An antibody Fv against a bacterial oxidoreductase

The target was an NAD(P)-dependent oxidoreductase from Pseudomonadota, possibly a single domain of it. Its site combined loops and helices, presenting aromatic side chains among charged and polar ones.

Target sequence: MVNQLCIAGIVQGLAEGMALAKAADLNIPAVMETIAEAAAGSWQMSNRWKTMAAGEYEFGFAVDWMRKDLGIALREVSRLGGTAPLAALVDQFYADVQHEGGGQWDTSSLLTRLQR

Starting antibody Fv: VH: QVQLTESGPGLVAPSQSLSITCTVSGFSLTQYPVHWVRQPPGKGLEWLVVISIFGSTAYNSALKSRLSISKDNSKSQVFLKMNSLQTDDTAMYYCARLDGDYYWGQGTTLTVSS VL: DIELTQSPATLSVTPGDSVSLSCRASQSVKKSLHWYQQKSHESPRLLIKYASKLASGIPSRFSGSGSGTDFTLSINSVETEDFGMYFCQQSHGMKYTFGGGTKLEIK

This is the structural model for those sequences.
């Protein structure tokens, strides 16, 4: 549960950073390889930036699985009297990905929402 | 070269348990889920179970009480167990990768007979 | 679990005919419907994924259409190597299911 709450924020932040880098026509490999070894780095960044740049999502951990896990985590947070507003928002972003037919896509497919 | 290879006991007596191993190569169990599917002789395909890259599982509802799945990422192996075997569990058992390009093993035959 | 109903159960045709095979889902699977061919004593072979995307190495005489609950596999000008079993499979959600199959046989 805790891991999925963290991943939701990490992957959404990664998707927004990738969308910026693409829109600004940056050298994506140079940027991502540098950042991956710095404070903004994560396992998700290191293992997903290449496939995200290529638009490839038919692998990994499905959005359907992630939404199941986020649902469990959000119900437990609420039961304990707490809040997880970022995770709740990202869960809705994953609902948008499912609506597009991406239920079996890797969790990094949040980037597809940010591209036209 | 992506490859999946099933290894099982071949013949098992009724009421006993099945244990089948799927060994994968050419891809990582940290990148792709693995599915088990069976096919009774002369019949259609029956999906059994999946294990996700992080170890979460989903089971065919009709068989859930008798099935378990696990894996060892470092050995590239996925393990299927089925309890309380009956003669109608006689089938070809496949492991498969059903993401990106799809890959099936050749299957291993299980016969449940006394 | 989502049920997939294939029809007809058997389809007898002459090489050169064009045919359509049907798959109906008990609830919407959106575009997450895939088609396989299986010949005797072989593992299934993917033909179409996501309703209409031709799998790698599959001849263009195969095509798929549909969305939601109703799906069709079409074979334009059946060839002798096309005879065998055809299955649909859904991947909507975490639990997959297969249809009962359609046998394509020579008339």

All structures and changes in binding described here were predicted, not measured. Numbering runs sequentially along each chain; antibody residues are labelled heavy or light, and all others belong to the target.

At the start, the heavy chain lay against the target loop of E58, F59, G60 and F61 and against helical W65. Light CDR-L3 met D64, W65, K68 and Q104, while framework residue light K49 formed a salt bridge with E58. Each design was built on, and compared with, the best one so far, called the parent sequence.

The first replacement, light S91N in CDR-L3, improved predicted affinity for the target. Serine and asparagine both packed against Q104 and hydrogen-bonded to it through their own backbone, so the contacts did not explain the gain. The replacement was carried forward.

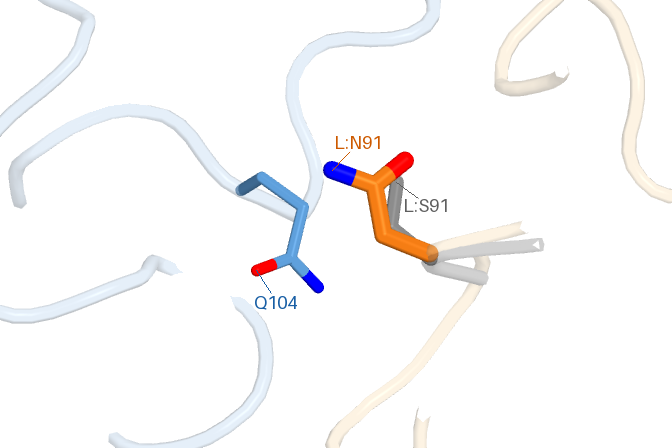
Light S91N beside target Q104, with the old side chain gray, the new one orange and target residues blue, as in all close-ups. Throughout, dashed lines are the polar contacts of just the one model drawn; the description keeps to bonds found in a majority of the models.

When heavy S56E and heavy D99Q were applied, binding was expected to strengthen. In CDR-H3, the aspartate had only grazed the target, whereas the longer, neutral glutamine packed against F59 and hydrogen-bonded to the backbones of F59 and Q104. In CDR-H2, the glutamate added F61 to serine's contact with W65, though it sat near the like charge of D69. Neither replacement could be credited alone, and both entered the parent sequence.

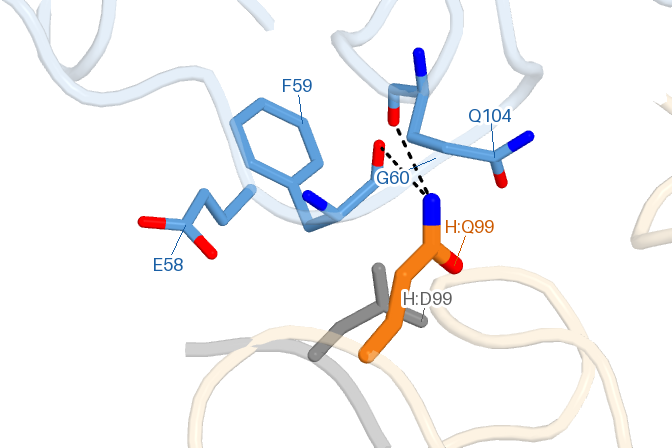
Heavy D99Q with target E58, F59, G60 and Q104.

Carrying heavy P33E and light M94L, the antibody was predicted to bind far more strongly than the parent sequence. The CDR-H1 proline had scarcely reached G60; glutamate offered an acceptor and hydrogen-bonded to W65. The CDR-L3 leucine rested on D64 and W65, where methionine had rested on W65 and K68. Heavy Q99 also gained a hydrogen bond to the G60 backbone and lost the one to Q104. Pairing polar and hydrophobic contacts around the tryptophan may have helped. Both replacements were kept.

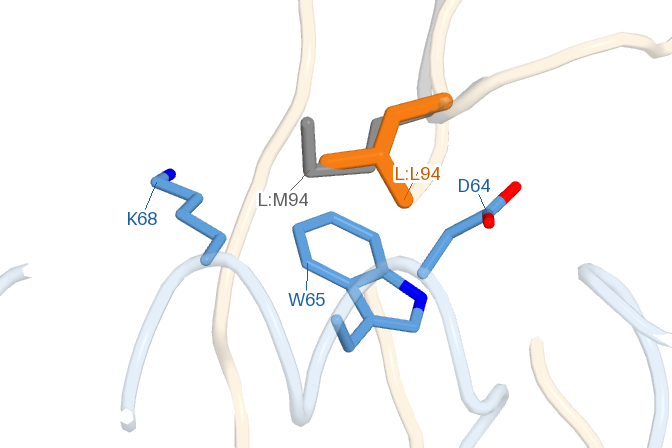
Light M94L with target D64, W65 and K68.

Following heavy S52I and light K30E, computed affinity decreased. Isoleucine touched F61 and W65 as serine had, and the CDR-L1 replacement stayed at the fringe, near Q98. Around them, heavy E56 gained a salt bridge with K68 but left F61, heavy E33 lost its hydrogen bond to W65, and heavy V50 lost its packing there. The bulkier isoleucine may have disturbed its neighbours, and the design was set aside.

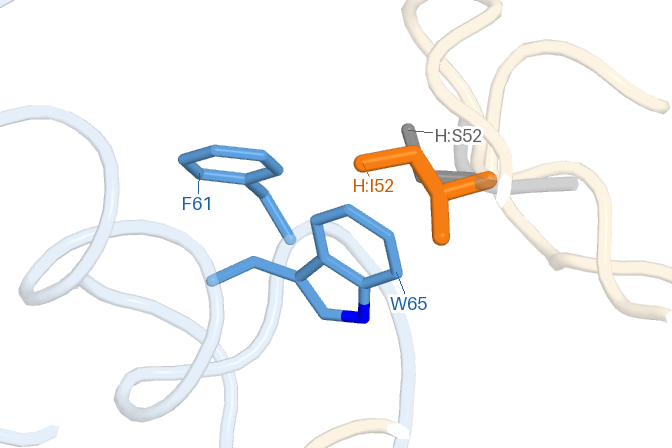
Heavy S52I with target F61 and W65.

The heavy F54R design matched the parent sequence in predicted affinity. Arginine packed against F61 as phenylalanine had, suggesting that this CDR-H2 position did not need an aromatic ring. With nothing gained, phenylalanine stayed.

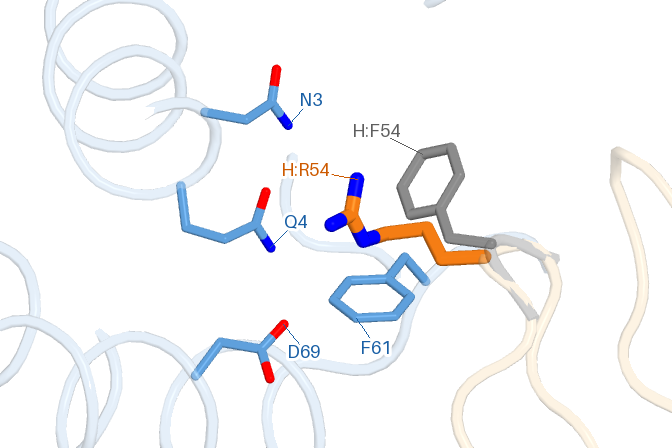
Heavy F54R with target N3, Q4, F61 and D69.

Heavy I53L together with heavy Q99S greatly weakened predicted affinity. Leucine preserved isoleucine's packing on G60 and F61. Serine, however, only brushed E58, giving up glutamine's packing on F59 and hydrogen bond to the G60 backbone. Lost reach seemed the likelier cause, although the replacements were not separated. Added packing of light Y96 on Q104 did not make up for it, and neither replacement was kept.

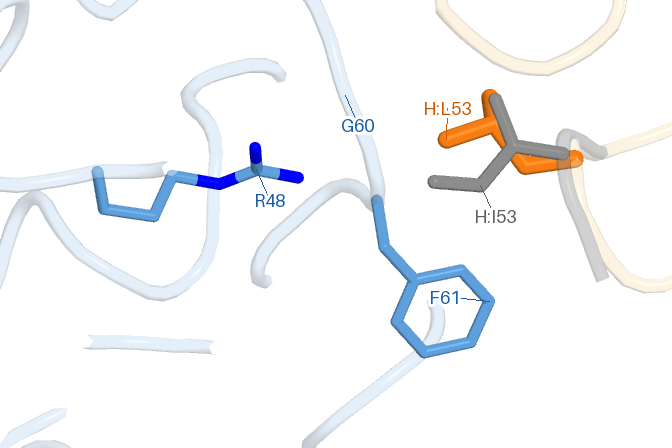
Heavy I53L with target R48, G60 and F61.

When heavy F54V and light K30R were applied, modelled binding persisted essentially unchanged. Even the small valine still packed against F61. Arginine settled against H99, which lysine had hardly reached, but this extra contact brought no net benefit. The parent sequence stood.

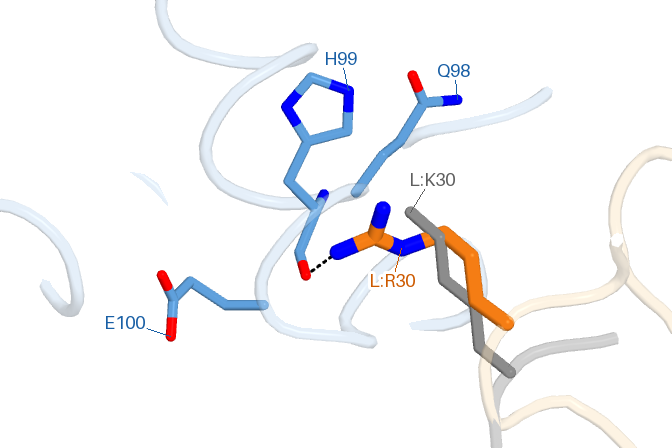
Light K30R with target Q98, H99 and E100.

Carrying heavy Y32R and light Y50F, the antibody was predicted to be a weaker binder. The CDR-H1 arginine retained contact with F59 and added a hydrogen bond to the E58 backbone. In CDR-L2, phenylalanine lost tyrosine's faint contact with Q104 and still grazed E58. Perhaps arginine suited F59 less well than a ring did, or the light-chain hydroxyl mattered; the contacts did not settle it. Both replacements were dropped.

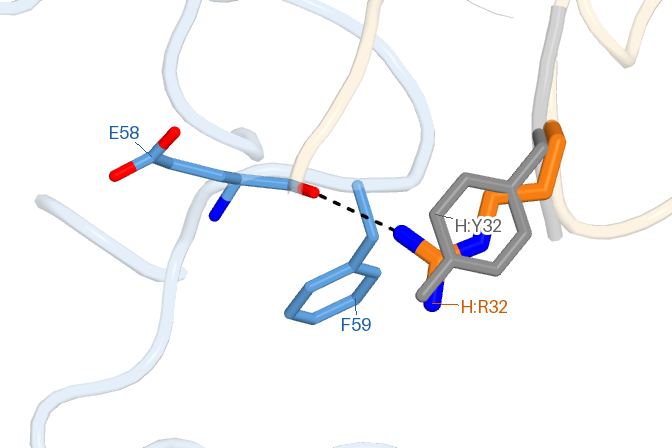
Heavy Y32R with target E58 and F59.

After heavy I53F and light Y50R, predicted affinity fell. Phenylalanine covered G60 and F61 as isoleucine had, while arginine exchanged tyrosine's glancing contacts for packing on G101 and a hydrogen bond to its backbone. The contacts offered no clear reason for the loss, and the parent sequence was retained. Again, a new hydrogen bond had not ensured a better design.

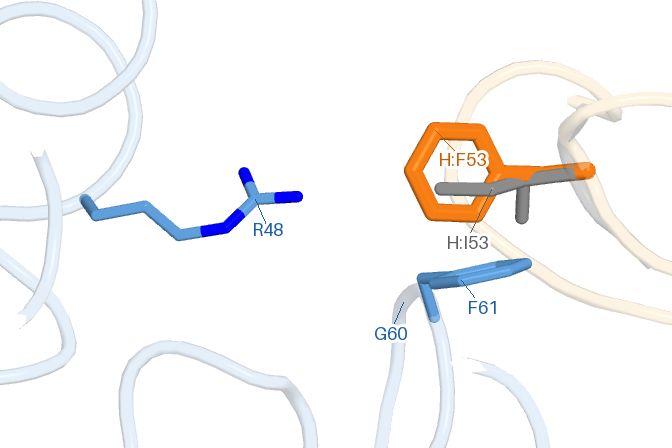
Heavy I53F with target R48, G60 and F61.

The design with heavy E33Q and heavy E56S was about level with the parent sequence in computed affinity. Glutamine hydrogen-bonded to W65 just as glutamate had. Serine kept W65, lost F61 and removed the like charge near D69, effects that may have cancelled. Neither negative charge appeared essential, which hinted that heavy D99Q had driven the earlier paired gain. Both glutamates nevertheless stayed.

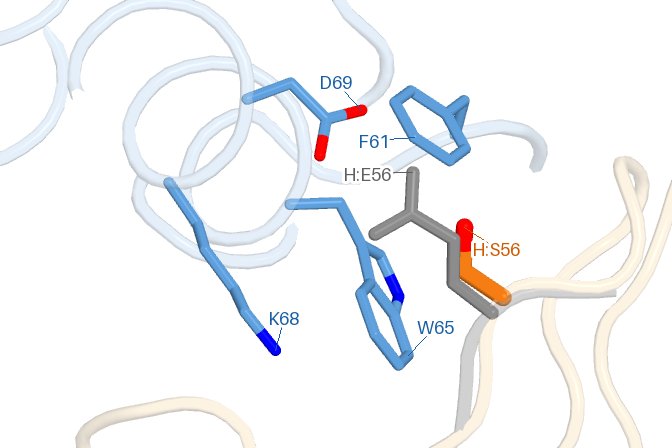
Heavy E56S with target F61, W65, K68 and D69.

Light Y96I left predicted affinity about where it was. The CDR-L3 tyrosine had hydrogen-bonded to Q104, whereas isoleucine made no lasting contact with the target. That bond apparently contributed little, perhaps because water can satisfy such polar groups about as well. Tyrosine remained in the parent sequence.

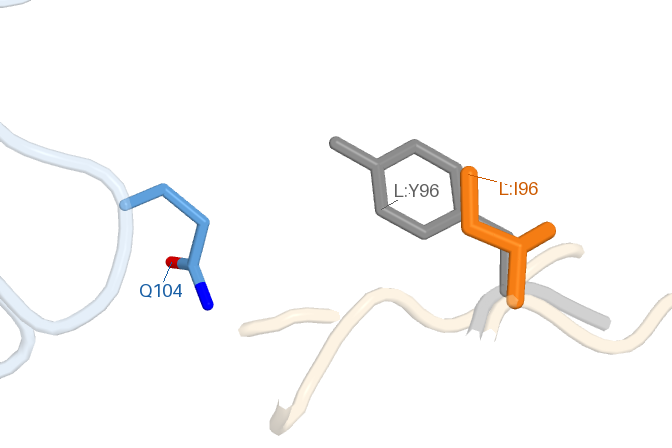
Light Y96I with target Q104.

When heavy G100P and light G93L were applied, binding was expected to weaken. Proline, which has no backbone NH, packed on E58 in place of glycine's backbone hydrogen bond. Leucine merely skimmed D64 and Q98, where the CDR-L3 glycine had hydrogen-bonded to D64 and Q104. Heavy Q99 traded its F59 and G60 contacts for a hydrogen bond to the Q104 backbone, and light K49 lost its salt bridge. The glycines probably allowed a close backbone approach, and both were retained.

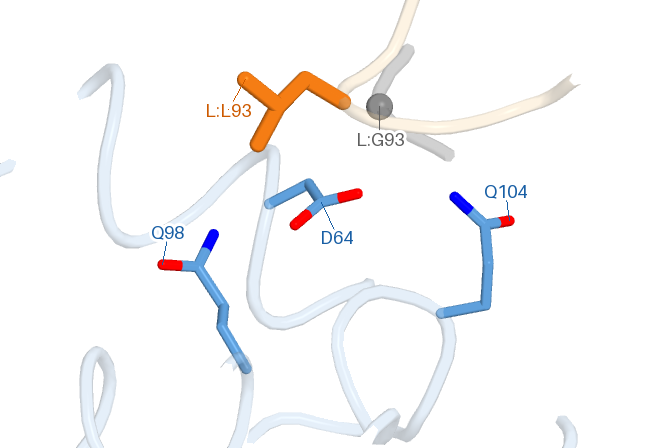
Light G93L with target D64, Q98 and Q104.

Carrying heavy Y32F, the antibody was predicted to bind much like the parent sequence. Either ring packed against F59, so the hydroxyl seemed dispensable. The replacement was not adopted.

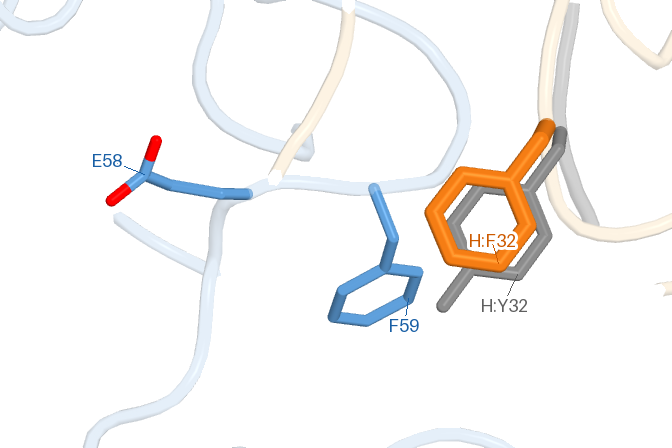
Heavy Y32F with target E58 and F59.

Following heavy Q31Y, modelled affinity was maintained. The backbone of this CDR-H1 residue still hydrogen-bonded to that of G60, and tyrosine added packing on F59 without evident benefit. The position seemed to work mainly through its backbone, and glutamine stayed.

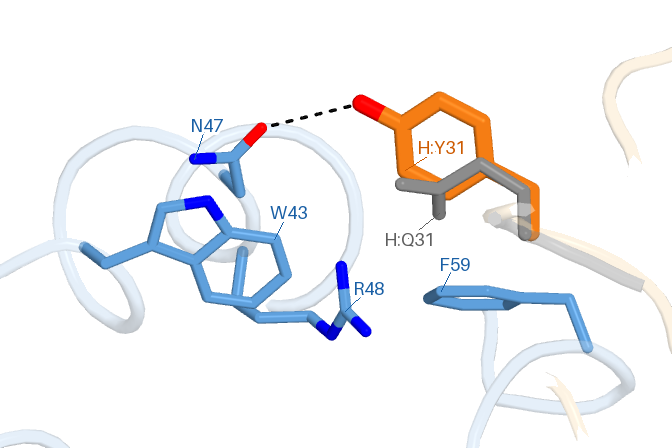
Heavy Q31Y with target W43, N47, R48 and F59.

The design with heavy F54Y and light L94V roughly equalled the parent sequence in predicted affinity. Tyrosine kept F61, added packing on I7 and hydrogen-bonded to Q44. Valine held on to W65 but touched K68 instead of D64. Both positions appeared tolerant, although a gain at one could have masked a loss at the other. The parent sequence was unchanged.

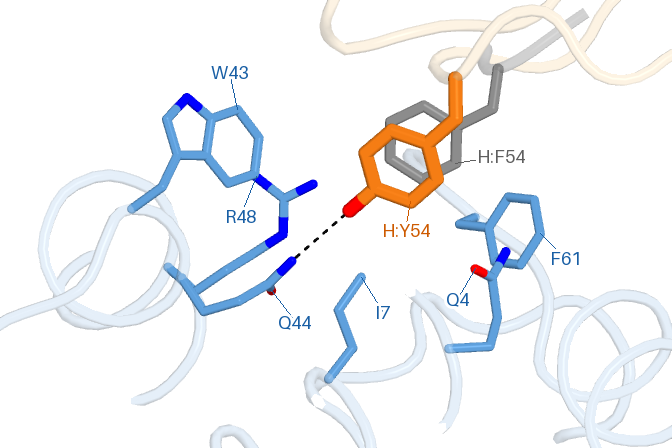
Heavy F54Y with target Q4, I7, W43, Q44, R48 and F61.

Heavy Q99D combined with heavy G100K sharply lowered predicted affinity. Aspartate lost glutamine's hold on F59 and G60 and only grazed the similarly charged E58. Lysine packed against E58 without forming a salt bridge, and glycine's backbone hydrogen bond disappeared. Together they probably loosened CDR-H3 from the target loop, and neither was kept.

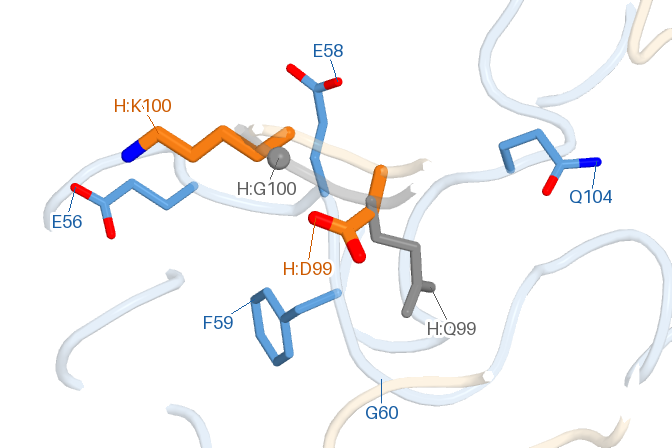
Heavy Q99D and heavy G100K with target E56, E58, F59, G60 and Q104.

The best design overall was therefore the third, carrying heavy P33E, heavy S56E, heavy D99Q, light S91N and light M94L. It was predicted to bind far better than the starting antibody, with a confidently modelled interface.

Its sequence: VH: QVQLTESGPGLVAPSQSLSITCTVSGFSLTQYEVHWVRQPPGKGLEWLVVISIFGETAYNSALKSRLSISKDNSKSQVFLKMNSLQTDDTAMYYCARLQGDYYWGQGTTLTVSS VL: DIELTQSPATLSVTPGDSVSLSCRASQSVKKSLHWYQQKSHESPRLLIKYASKLASGIPSRFSGSGSGTDFTLSINSVETEDFGMYFCQQNHGLKYTFGGGTKLEIK

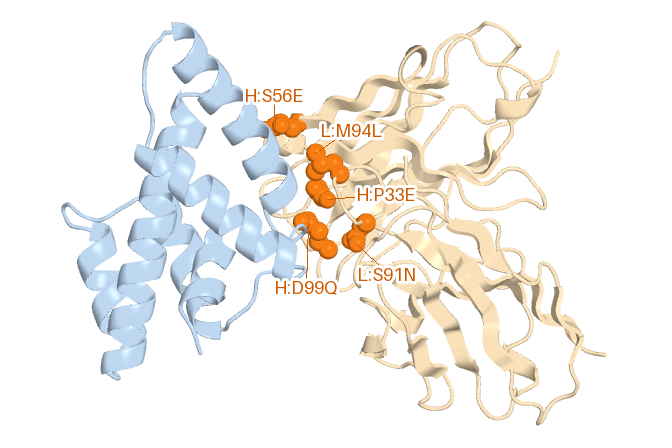
The whole final complex, with the target pale blue, the antibody pale orange and side chains that differ from the start as orange spheres.

The predictions favored an antibody that gripped the backbone of the E58 to F61 loop and surrounded W65. Along the loop, this meant a long, neutral, polar side chain at heavy 99, glycine at heavy 100, an aromatic ring at heavy 32 and isoleucine at heavy 53, supported by the heavy 31 backbone and the light K49 salt bridge. Around W65, they favored glutamate or glutamine at heavy 33, a small residue at heavy 52 and an aliphatic one such as leucine at light 94. Near Q104, they favored asparagine at light 91 and glycine at light 93. Heavy 54 and 56, light 96 and the heavy 31 side chain had more freedom.

The predictions argued against shortening heavy Q99, replacing the glycines at heavy 100 and light 93, adding bulk at heavy 52, or altering heavy I53 or light Y50, although each of these warnings came from paired replacements. Extra contacts at the rim earned little, and preserving the central backbone hydrogen bonds appeared to matter more.